Engineer: The target is a DUF3783 domain-containing protein from Ruminococcus, possibly just one domain of it: MKELAMFYNFSDERFRKAKFALMPLKIQVKKVEKEDFNQPIGFLAGIKGVEPAAEKFDGDGFDEEMIVMHNFTNKTIDSLIKALNKCGVGRVPLKAVITPTSKDWDSLTLIKALKADHEEMLKKLKMKS

The starting design is a 63-residue minibinder: MTKEEAVEEFRRENPGINYPLADVAKRKLPSGKEYYVLPKELSAVPPEDPENIFLYGFVEVKN

Predicted complex (target, then binder):
């Protein structure tokens, strides 16, 4: 029921800034480590009924910064964005919310979809200019 | 499943978040599974930072 923001591939400095910036907003903050990239994102977020994968991930993973949000509203999303800008973290292009169907995706699946769809949206912005 | 149905399913579970229907697109994962991507433009992002304006939702098509 509390907002949860999961952070991927942030440096220790950037993660610390984000964590402190979000603490007054009462947003839970979690750092997702590479060994858990194969876990369902719903399991990582504590969604009831989502079962963990038995194995730890030992592949190459991905290096992009990503934020995955659970239990947010438009208002709390705006608050997170403003807080990250104020603390100097600022730009994090890859941001997603968990849905009833994506809760079963692992982070490896999610980042592939996110990168591909974000590239398409950037193309649309470029064509408008 | 239509993109209107995907948006309604998302809204039912995420009532505080709205997505514009015009930007909803159907995609396919490498596994072959289909999904709809729901991009949202964030008004809280400064206008000089347009690459930072998007938040995404994904709705997998179930049979």
């Amino acid at each position: 029921m509390k907002e949860l923001a999961m952070f991927y591939n942030f440096s220790d400095e950037r993660f610390r800034k984000a964590k402190f910036a979000l603490m007054p907003l009462k947003i839970q903050v979690k750092k997702v480590e590479k060994e858990d990239f194969n876990q369902p994102i719903g399991f990582l977020a504590g969604i009831k009924g989502v079962e963990p994968a038995a194995e730890k991930f030992d592949g190459d993973g991905f290096d992009e910064e990503m934020i995955v949000m659970h239990n947010f509203t438009n208002k709390t999303i705006d608050s997170l964005i403003k807080a990250l800008n104020k603390c100097g973290v600022g730009r994090v292009p890859l941001k997603a919310v968990i849905t009833p169907t994506s809760k079963d995706w692992d982070s490896l699946t999610l980042i592939k979809a996110l990168k591909a769809d974000h590239e398409e949206m950037l193309k649309k912005l470029k064509m408008k200019s | 499943m239509t993109k209107e149905e995907a948006v309604e399913e998302f809204r039912r579970e995420n009532p505080g978040i709205n997505y514009p229907l015009a930007d909803v697109a159907k995609r396919k994962l490498p596994s072959g599974k289909e999904y709809y991507v729901l991009p949202k433009e964030l008004s809280a992002v400064p206008p000089e930072d347009p690459e930072n304006i998007f938040l995404y939702g994904f709705v997998e098509v179930k049979n």

How does it sit?

Analyst: Its third strand pairs with the target strand running from Lys95 to Val97, while binder Leu55, Tyr56 and Phe58 pack against that strand and the neighbouring helices. Every residue I number above 63 is the target's; the rest are the binder's. All structures and outcomes here are computed, with no measured affinities behind them.

Engineer: Take p.Ile17Val/p.Ile53Ser/p.Glu60Arg. Ile17 rests on Thr73 and Ile77, Ile53 rests on Leu125, and Glu60 hydrogen-bonds to Thr101 and Trp105. Would this variant outcompete the starting design?

Analyst: No, it is predicted to lose. Val17 only grazes the target, Ser53 makes no lasting contact, and Arg60 keeps the backbone bond to Thr101 but drops Trp105. Thinner packing and the missing bond could both contribute.

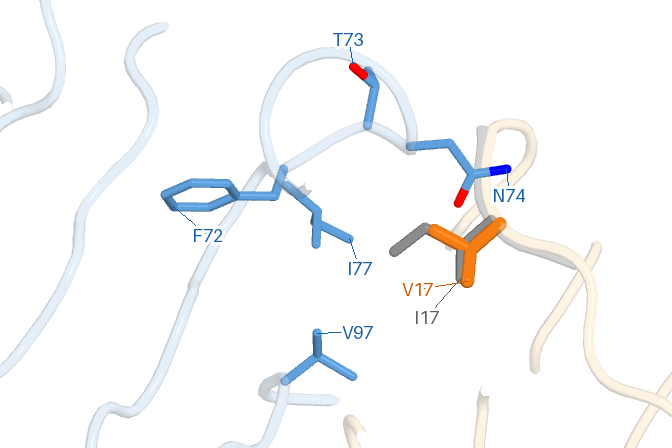
Binder p.Ile17Val near target Thr73 and Ile77, with the old side chain gray, the new one orange and target residues blue. In every panel, a dashed line is a polar contact in that particular model; the text goes by what most predictions agree on, which may be fewer bonds.

Engineer: Tyr19 brushes Val97, and Pro50 brushes Leu125. Is p.Tyr19Phe/p.Pro50Ile tolerated without loss of affinity?

Analyst: Yes, and predicted affinity improves greatly, making this the running best. Phe19 settles onto Val97, and Ile50 onto Leu122 and Leu125. Both loop positions now cover nonpolar surface, which probably explains the gain, though their shares can't be separated.

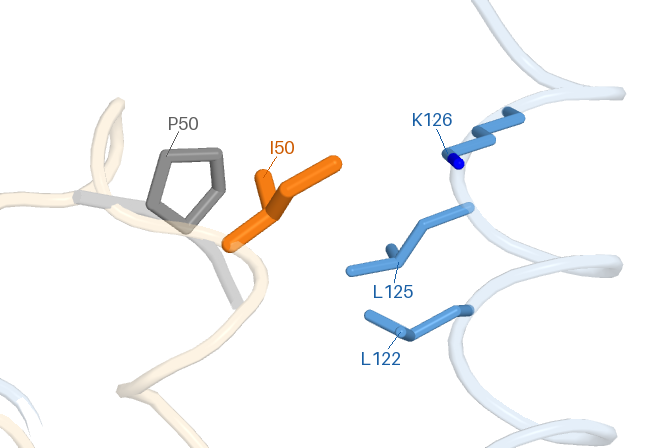
Binder p.Pro50Ile beside target Leu122, Leu125 and Lys126.

Engineer: Leu29 lies against Trp105 and Thr109, and Ala44 against Asp78, Ile81 and Lys82. What would you expect from p.Leu29Met/p.Ala44Glu?

Analyst: Probably weaker binding, so it is dropped. Met29 keeps the same partners. Glu44 adds a backbone bond to Asn85 but brings negative charge close to Asp78, and that repulsion may be the cost.

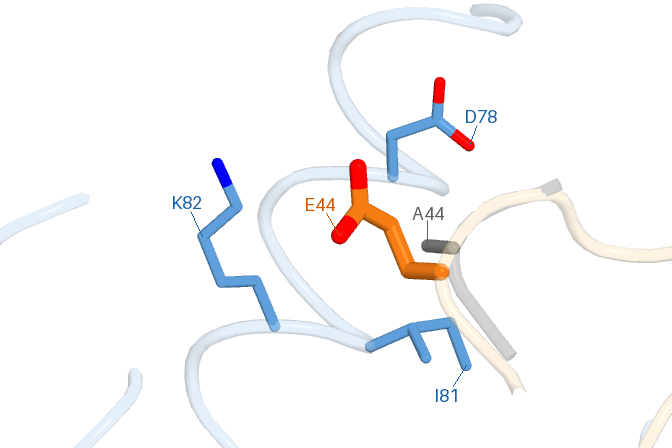
Binder p.Ala44Glu beside target Asp78, Ile81 and Lys82.

Engineer: In which direction does p.Gly16Gln/p.Ala44Glu/p.Tyr56His push binding? Gly16 shares a backbone bond with Asn74, and Ala44 sits as before. Tyr56 pairs with the target strand, packs against Leu114, His118 and Met121, and hydrogen-bonds to His118.

Analyst: Steeply downward in the prediction, with no reliable placement of the binder. Histidine may fill the tyrosine's space poorly, glutamine may strain a loop shaped around glycine, and Glu44 may again meet Asp78.

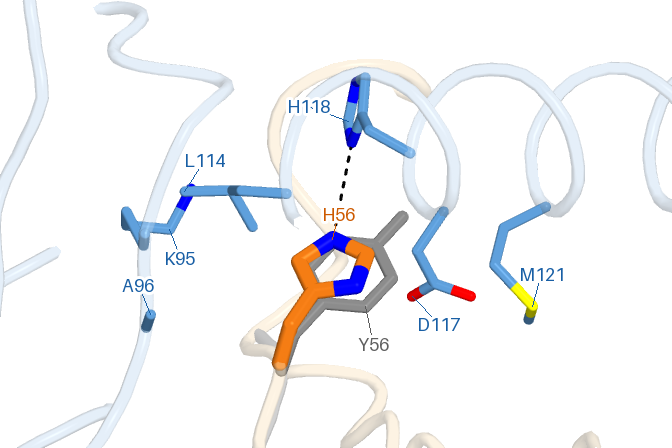
Binder p.Tyr56His among target Leu114, Asp117, His118 and Met121.

Engineer: Val37 leans on Asp117, and Leu55 nestles among Met69, Ile77, Lys95, Ala96 and Val97. Would p.Val37Ala/p.Leu55Asn outcompete the running best?

Analyst: No, it is expected to lose badly, and no convincing complex emerges. I suspect Asn55, since burying an amide in a largely nonpolar pocket means shedding water with little in return.

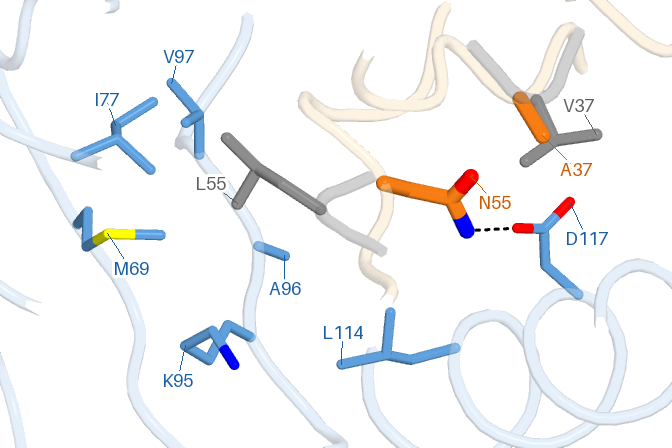
Binder p.Leu55Asn and p.Val37Ala with target Met69, Ile77, Val97 and Asp117.

Engineer: Pro30 has no stable partner, and Gly57 skims Val97 and Thr99. Does affinity survive p.Pro30Glu/p.Gly57Ala?

Analyst: It does, and is predicted to rise, so this becomes the running best. Glu30 forms a salt bridge with Lys112, while Ala57 still only skims its neighbours. The charge pair may help, as may alanine steadying the strand.

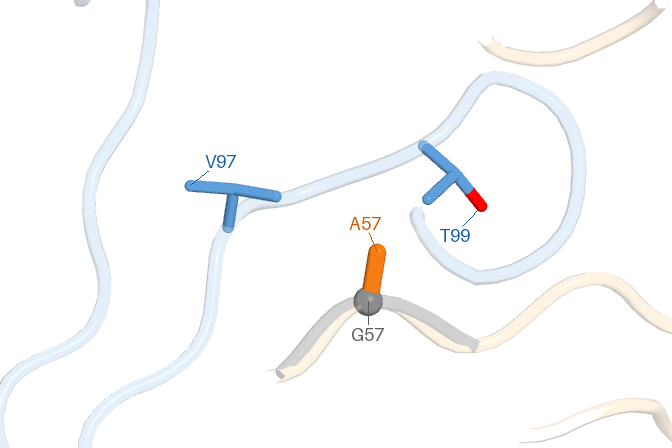
Binder p.Gly57Ala beside target Val97 and Thr99.

Engineer: What should p.Pro20Asp/p.Val37Ala do to binding, if anything? Pro20 makes no regular contact, and Val37 leans on Asp117.

Analyst: Probably weaken it a great deal. Asp20 finds no partner and Ala37 still reaches Asp117, but Phe19 leaves Val97, Ile17 leaves Phe72, and Tyr35 loses its bond to Asp117. Perhaps the proline holds the loop in shape for its neighbours.

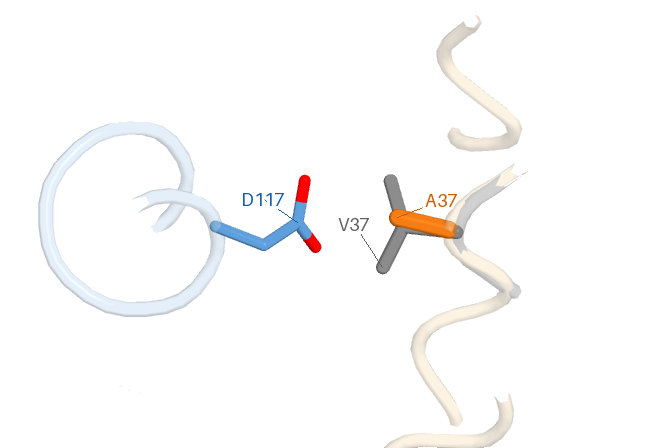
Binder p.Val37Ala beside target Asp117.

Engineer: Asp23 touches Met121, and Val37 still sits on Asp117. Which way does p.Asp23Met/p.Val37Glu move binding?

Analyst: Far downward, by prediction, and the binder finds no dependable position. Glu37 would put one carboxylate against another at Asp117, a plausible cause, although Met23 may contribute.

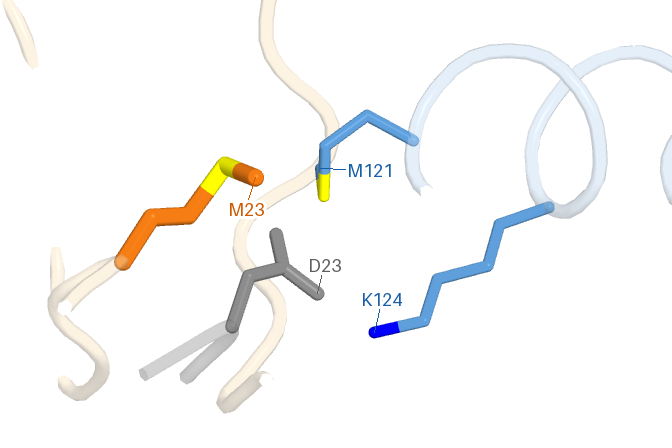
Binder p.Asp23Met, overlaid on the running best's pose, near target Met121 and Lys124.

Engineer: Phe10 covers Val97 and Thr99, Asn14 grazes Ile98 and Pro100, and Val37 contacts Asp117. Would p.Phe10Leu/p.Asn14Leu/p.Val37Ala beat the running best?

Analyst: Yes, it is predicted to, and it takes over. Leu10 keeps Thr99, Leu14 lightly touches Val97 through Thr99, and Ala37 stays on Asp117. Elsewhere Asp23 gains a salt bridge with Lys124 and Ile50 reaches Lys126, so a small resettling may be responsible. Ala37 can evidently be accommodated, which points toward its companion mutations in the earlier losses.

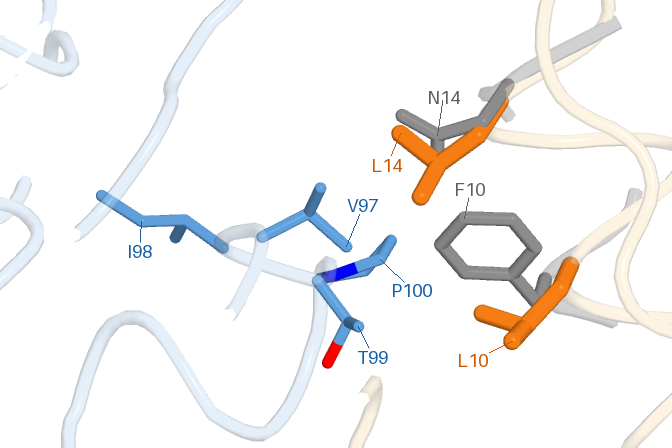
Binder p.Phe10Leu and p.Asn14Leu along target Val97, Ile98, Thr99 and Pro100.

Engineer: Asp49 has a salt bridge with Arg91, and Ala57 skims Val97 and Thr99. Is p.Asp49Ser/p.Ala57Val tolerated?

Analyst: No, much predicted affinity is lost. Ser49 lets go of Arg91, Val57 only grazes Thr99, and Phe19 comes off Val97. The missing charge pair is a likely cost, and branched valine may also crowd its neighbours.

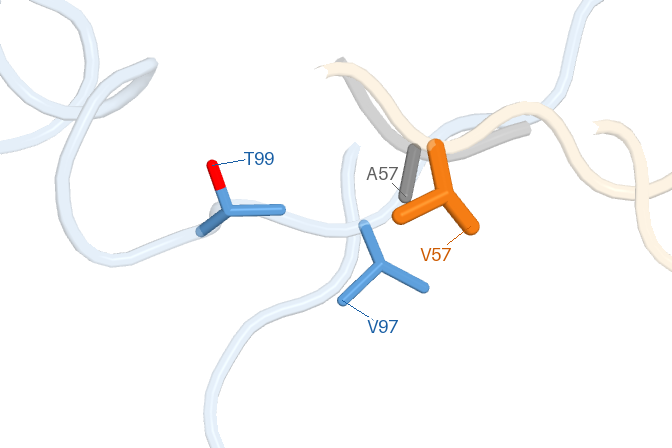
Binder p.Ala57Val beside target Val97 and Thr99.

Engineer: Lys40 hydrogen-bonds to Asn74. Tyr56 lies against Leu114, Asp117, His118 and Met121, bonding to His118. What do you expect of p.Lys40His/p.Tyr56Leu?

Analyst: Much weaker predicted binding. His40 merely brushes Asn74 and Ile77. Leu56 preserves the strand pairing but loses His118 entirely, suggesting that this site needs the tyrosine's reach and hydroxyl as well as nonpolar bulk.

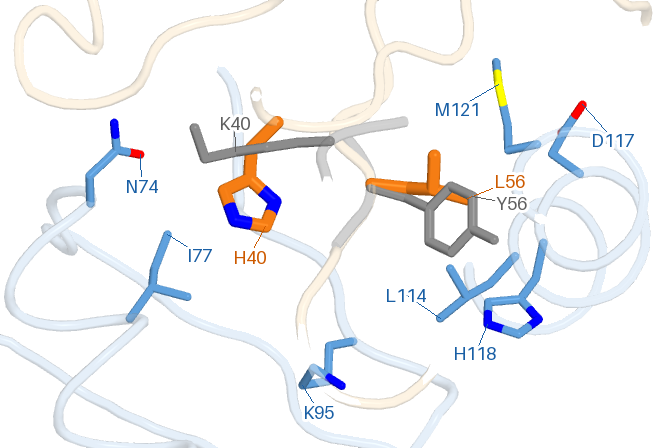
Binder p.Tyr56Leu and p.Lys40His with target Asn74, Leu114, His118 and Met121.

Engineer: Asn52 rests on Arg91 and hydrogen-bonds to Lys95 and the Val92 backbone. Phe58 bonds through its backbone to Thr99 and sits among Trp105, Leu110, Ala113 and Leu114. Where does p.Asn52Asp/p.Phe58Tyr send binding?

Analyst: Sharply downward in the model. Yet Asp52 gains a salt bridge with Lys95, and Tyr58 adds bonds to Asp117 and the Leu114 backbone. Those contacts don't explain the loss, though Phe54 does lose its backbone bond to Lys95. Burying extra polar groups may cost more than their bonds repay.

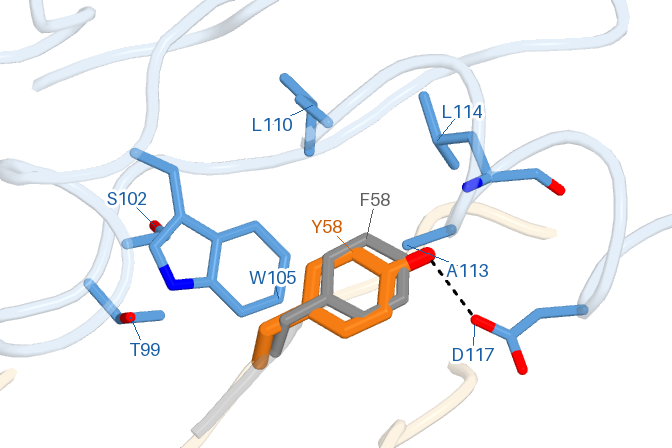
Binder p.Phe58Tyr among target Trp105, Leu110, Leu114 and Asp117.

Engineer: With Leu55 reaching Met69 and Ile77 beside the target strand, and Phe58 in that same pocket, would p.Leu55Val/p.Phe58Tyr outcompete the running best?

Analyst: No, it would plausibly lose. Val55 keeps Lys95 and Ala96 but no longer meets Met69, Ile77 or Val97, so it seems too short. Tyr58 makes the same added bonds as before.

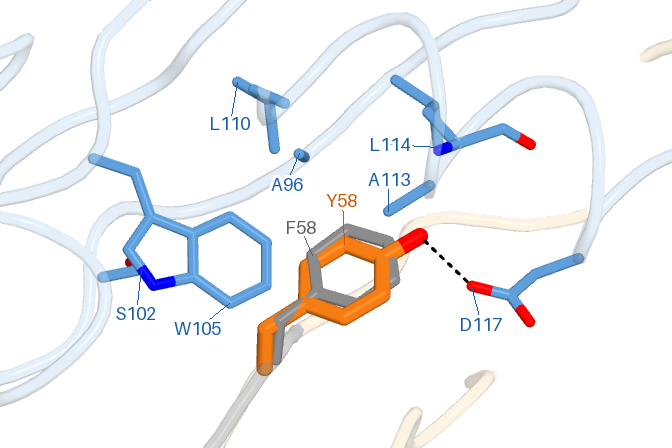
Binder p.Phe58Tyr with target Trp105, Ala113, Leu114 and Asp117.

Engineer: Glu51 lies on Leu122 with a backbone bond to His118, and Val59 just touches Thr101. Can p.Glu51Ala/p.Val59Ala be made without losing affinity?

Analyst: No, the predicted loss is large, and no trustworthy binding arrangement remains. The former contacts hardly explain that much. Glu51 may brace its loop, and Val59 may support the binder's own fold.

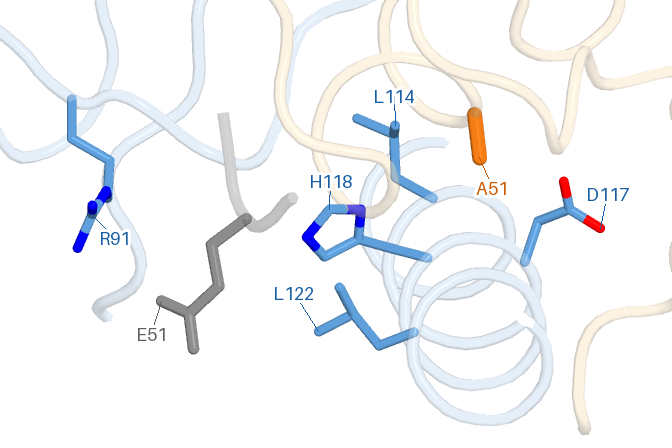
Binder p.Glu51Ala, overlaid on the running best's pose, near target Arg91, His118 and Leu122.

Engineer: Starting again from Glu51 on His118 and Leu122, and Phe58 against Trp105 and Leu114, what would p.Glu51Ser/p.Phe58Tyr do?

Analyst: Probably weaken binding. Ser51 trades its partners for a hydrogen bond to Arg91, Tyr58 repeats its added bonds, and Tyr56 loses its bond to His118. Every Tyr58 variant has fallen behind, which hints that the hydroxyl is unwelcome, but it never appears alone.

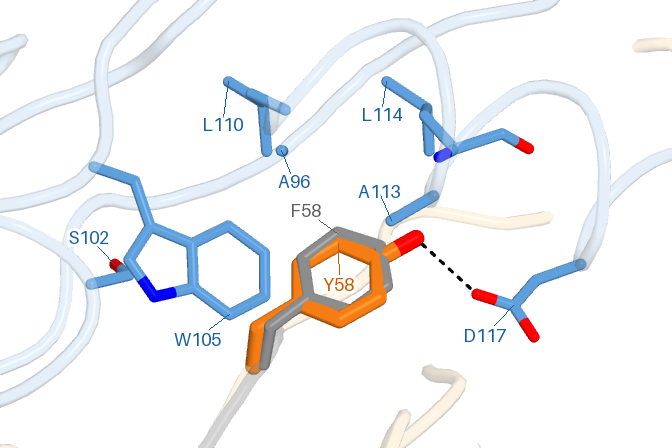
Binder p.Phe58Tyr beside target Trp105, Leu110, Leu114 and Asp117.

Engineer: Asn52 links Arg91, Val92 and Lys95, while Tyr56 spans Leu114, Asp117, His118 and Met121. In which direction does p.Asn52Gln/p.Tyr56Ile push binding?

Analyst: Strongly downward, as modelled. Gln52 retains only the backbone bond to Lys95, and Ile56 keeps the strand pairing but loses His118 and Met121. Glutamine seems too long for its bonding network, and isoleucine too short for its groove.

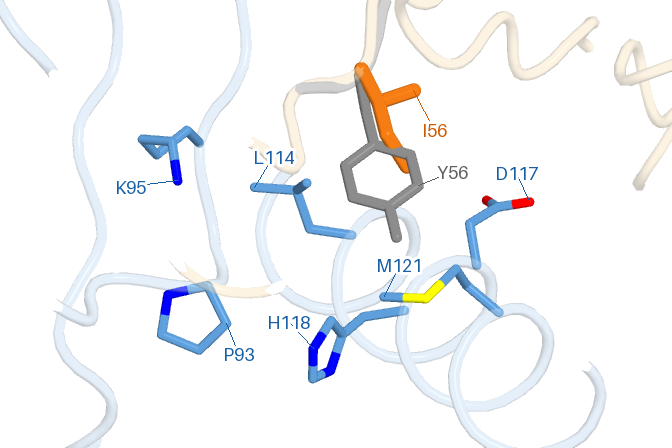
Binder p.Tyr56Ile among target Lys95, Leu114, His118 and Met121.

Engineer: Which design is best overall?

Analyst: The one carrying p.Phe10Leu/p.Asn14Leu/p.Tyr19Phe/p.Pro30Glu/p.Val37Ala/p.Pro50Ile/p.Gly57Ala. It has a confidently modelled interface and is predicted to bind far better than the start. Its sequence is: MTKEEAVEELRRELPGINFPLADVAKRKLESGKEYYALPKELSAVPPEDIENIFLYAFVEVKN

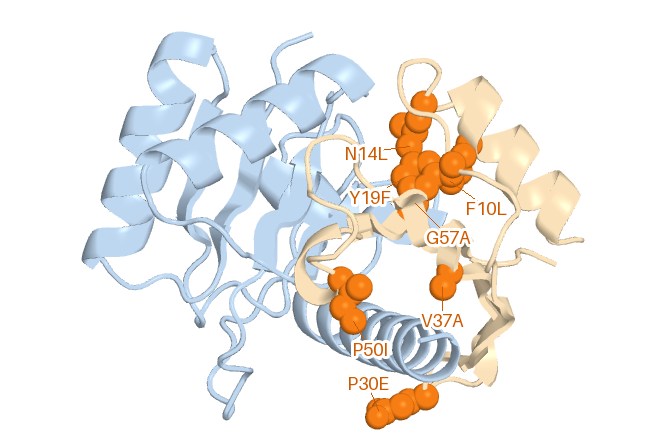
The whole final complex, with the target pale blue, the binder pale orange and side chains that differ from the start as orange spheres.

Engineer: What does this target want from a binder?

Analyst: The predictions favor a strand paired with Lys95 through Val97, carrying Leu55 to reach Met69 and Ile77, Tyr56 to pack and bond at His118, and Phe58 for the nonpolar pocket by Trp105. Around it they favor hydrophobic loop residues, Phe19 on Val97 and Ile50 on Leu122 and Leu125, and a small residue at 57. Asn52 and Glu51 look worth keeping, as do acids facing Arg91, Lys112 and Lys124.

They disfavor acids beside Asp78 or Asp117, shorter or more polar replacements for the strand's anchors, and possibly the loss of Pro20. Since the mutations came in groups, each preference remains an inference.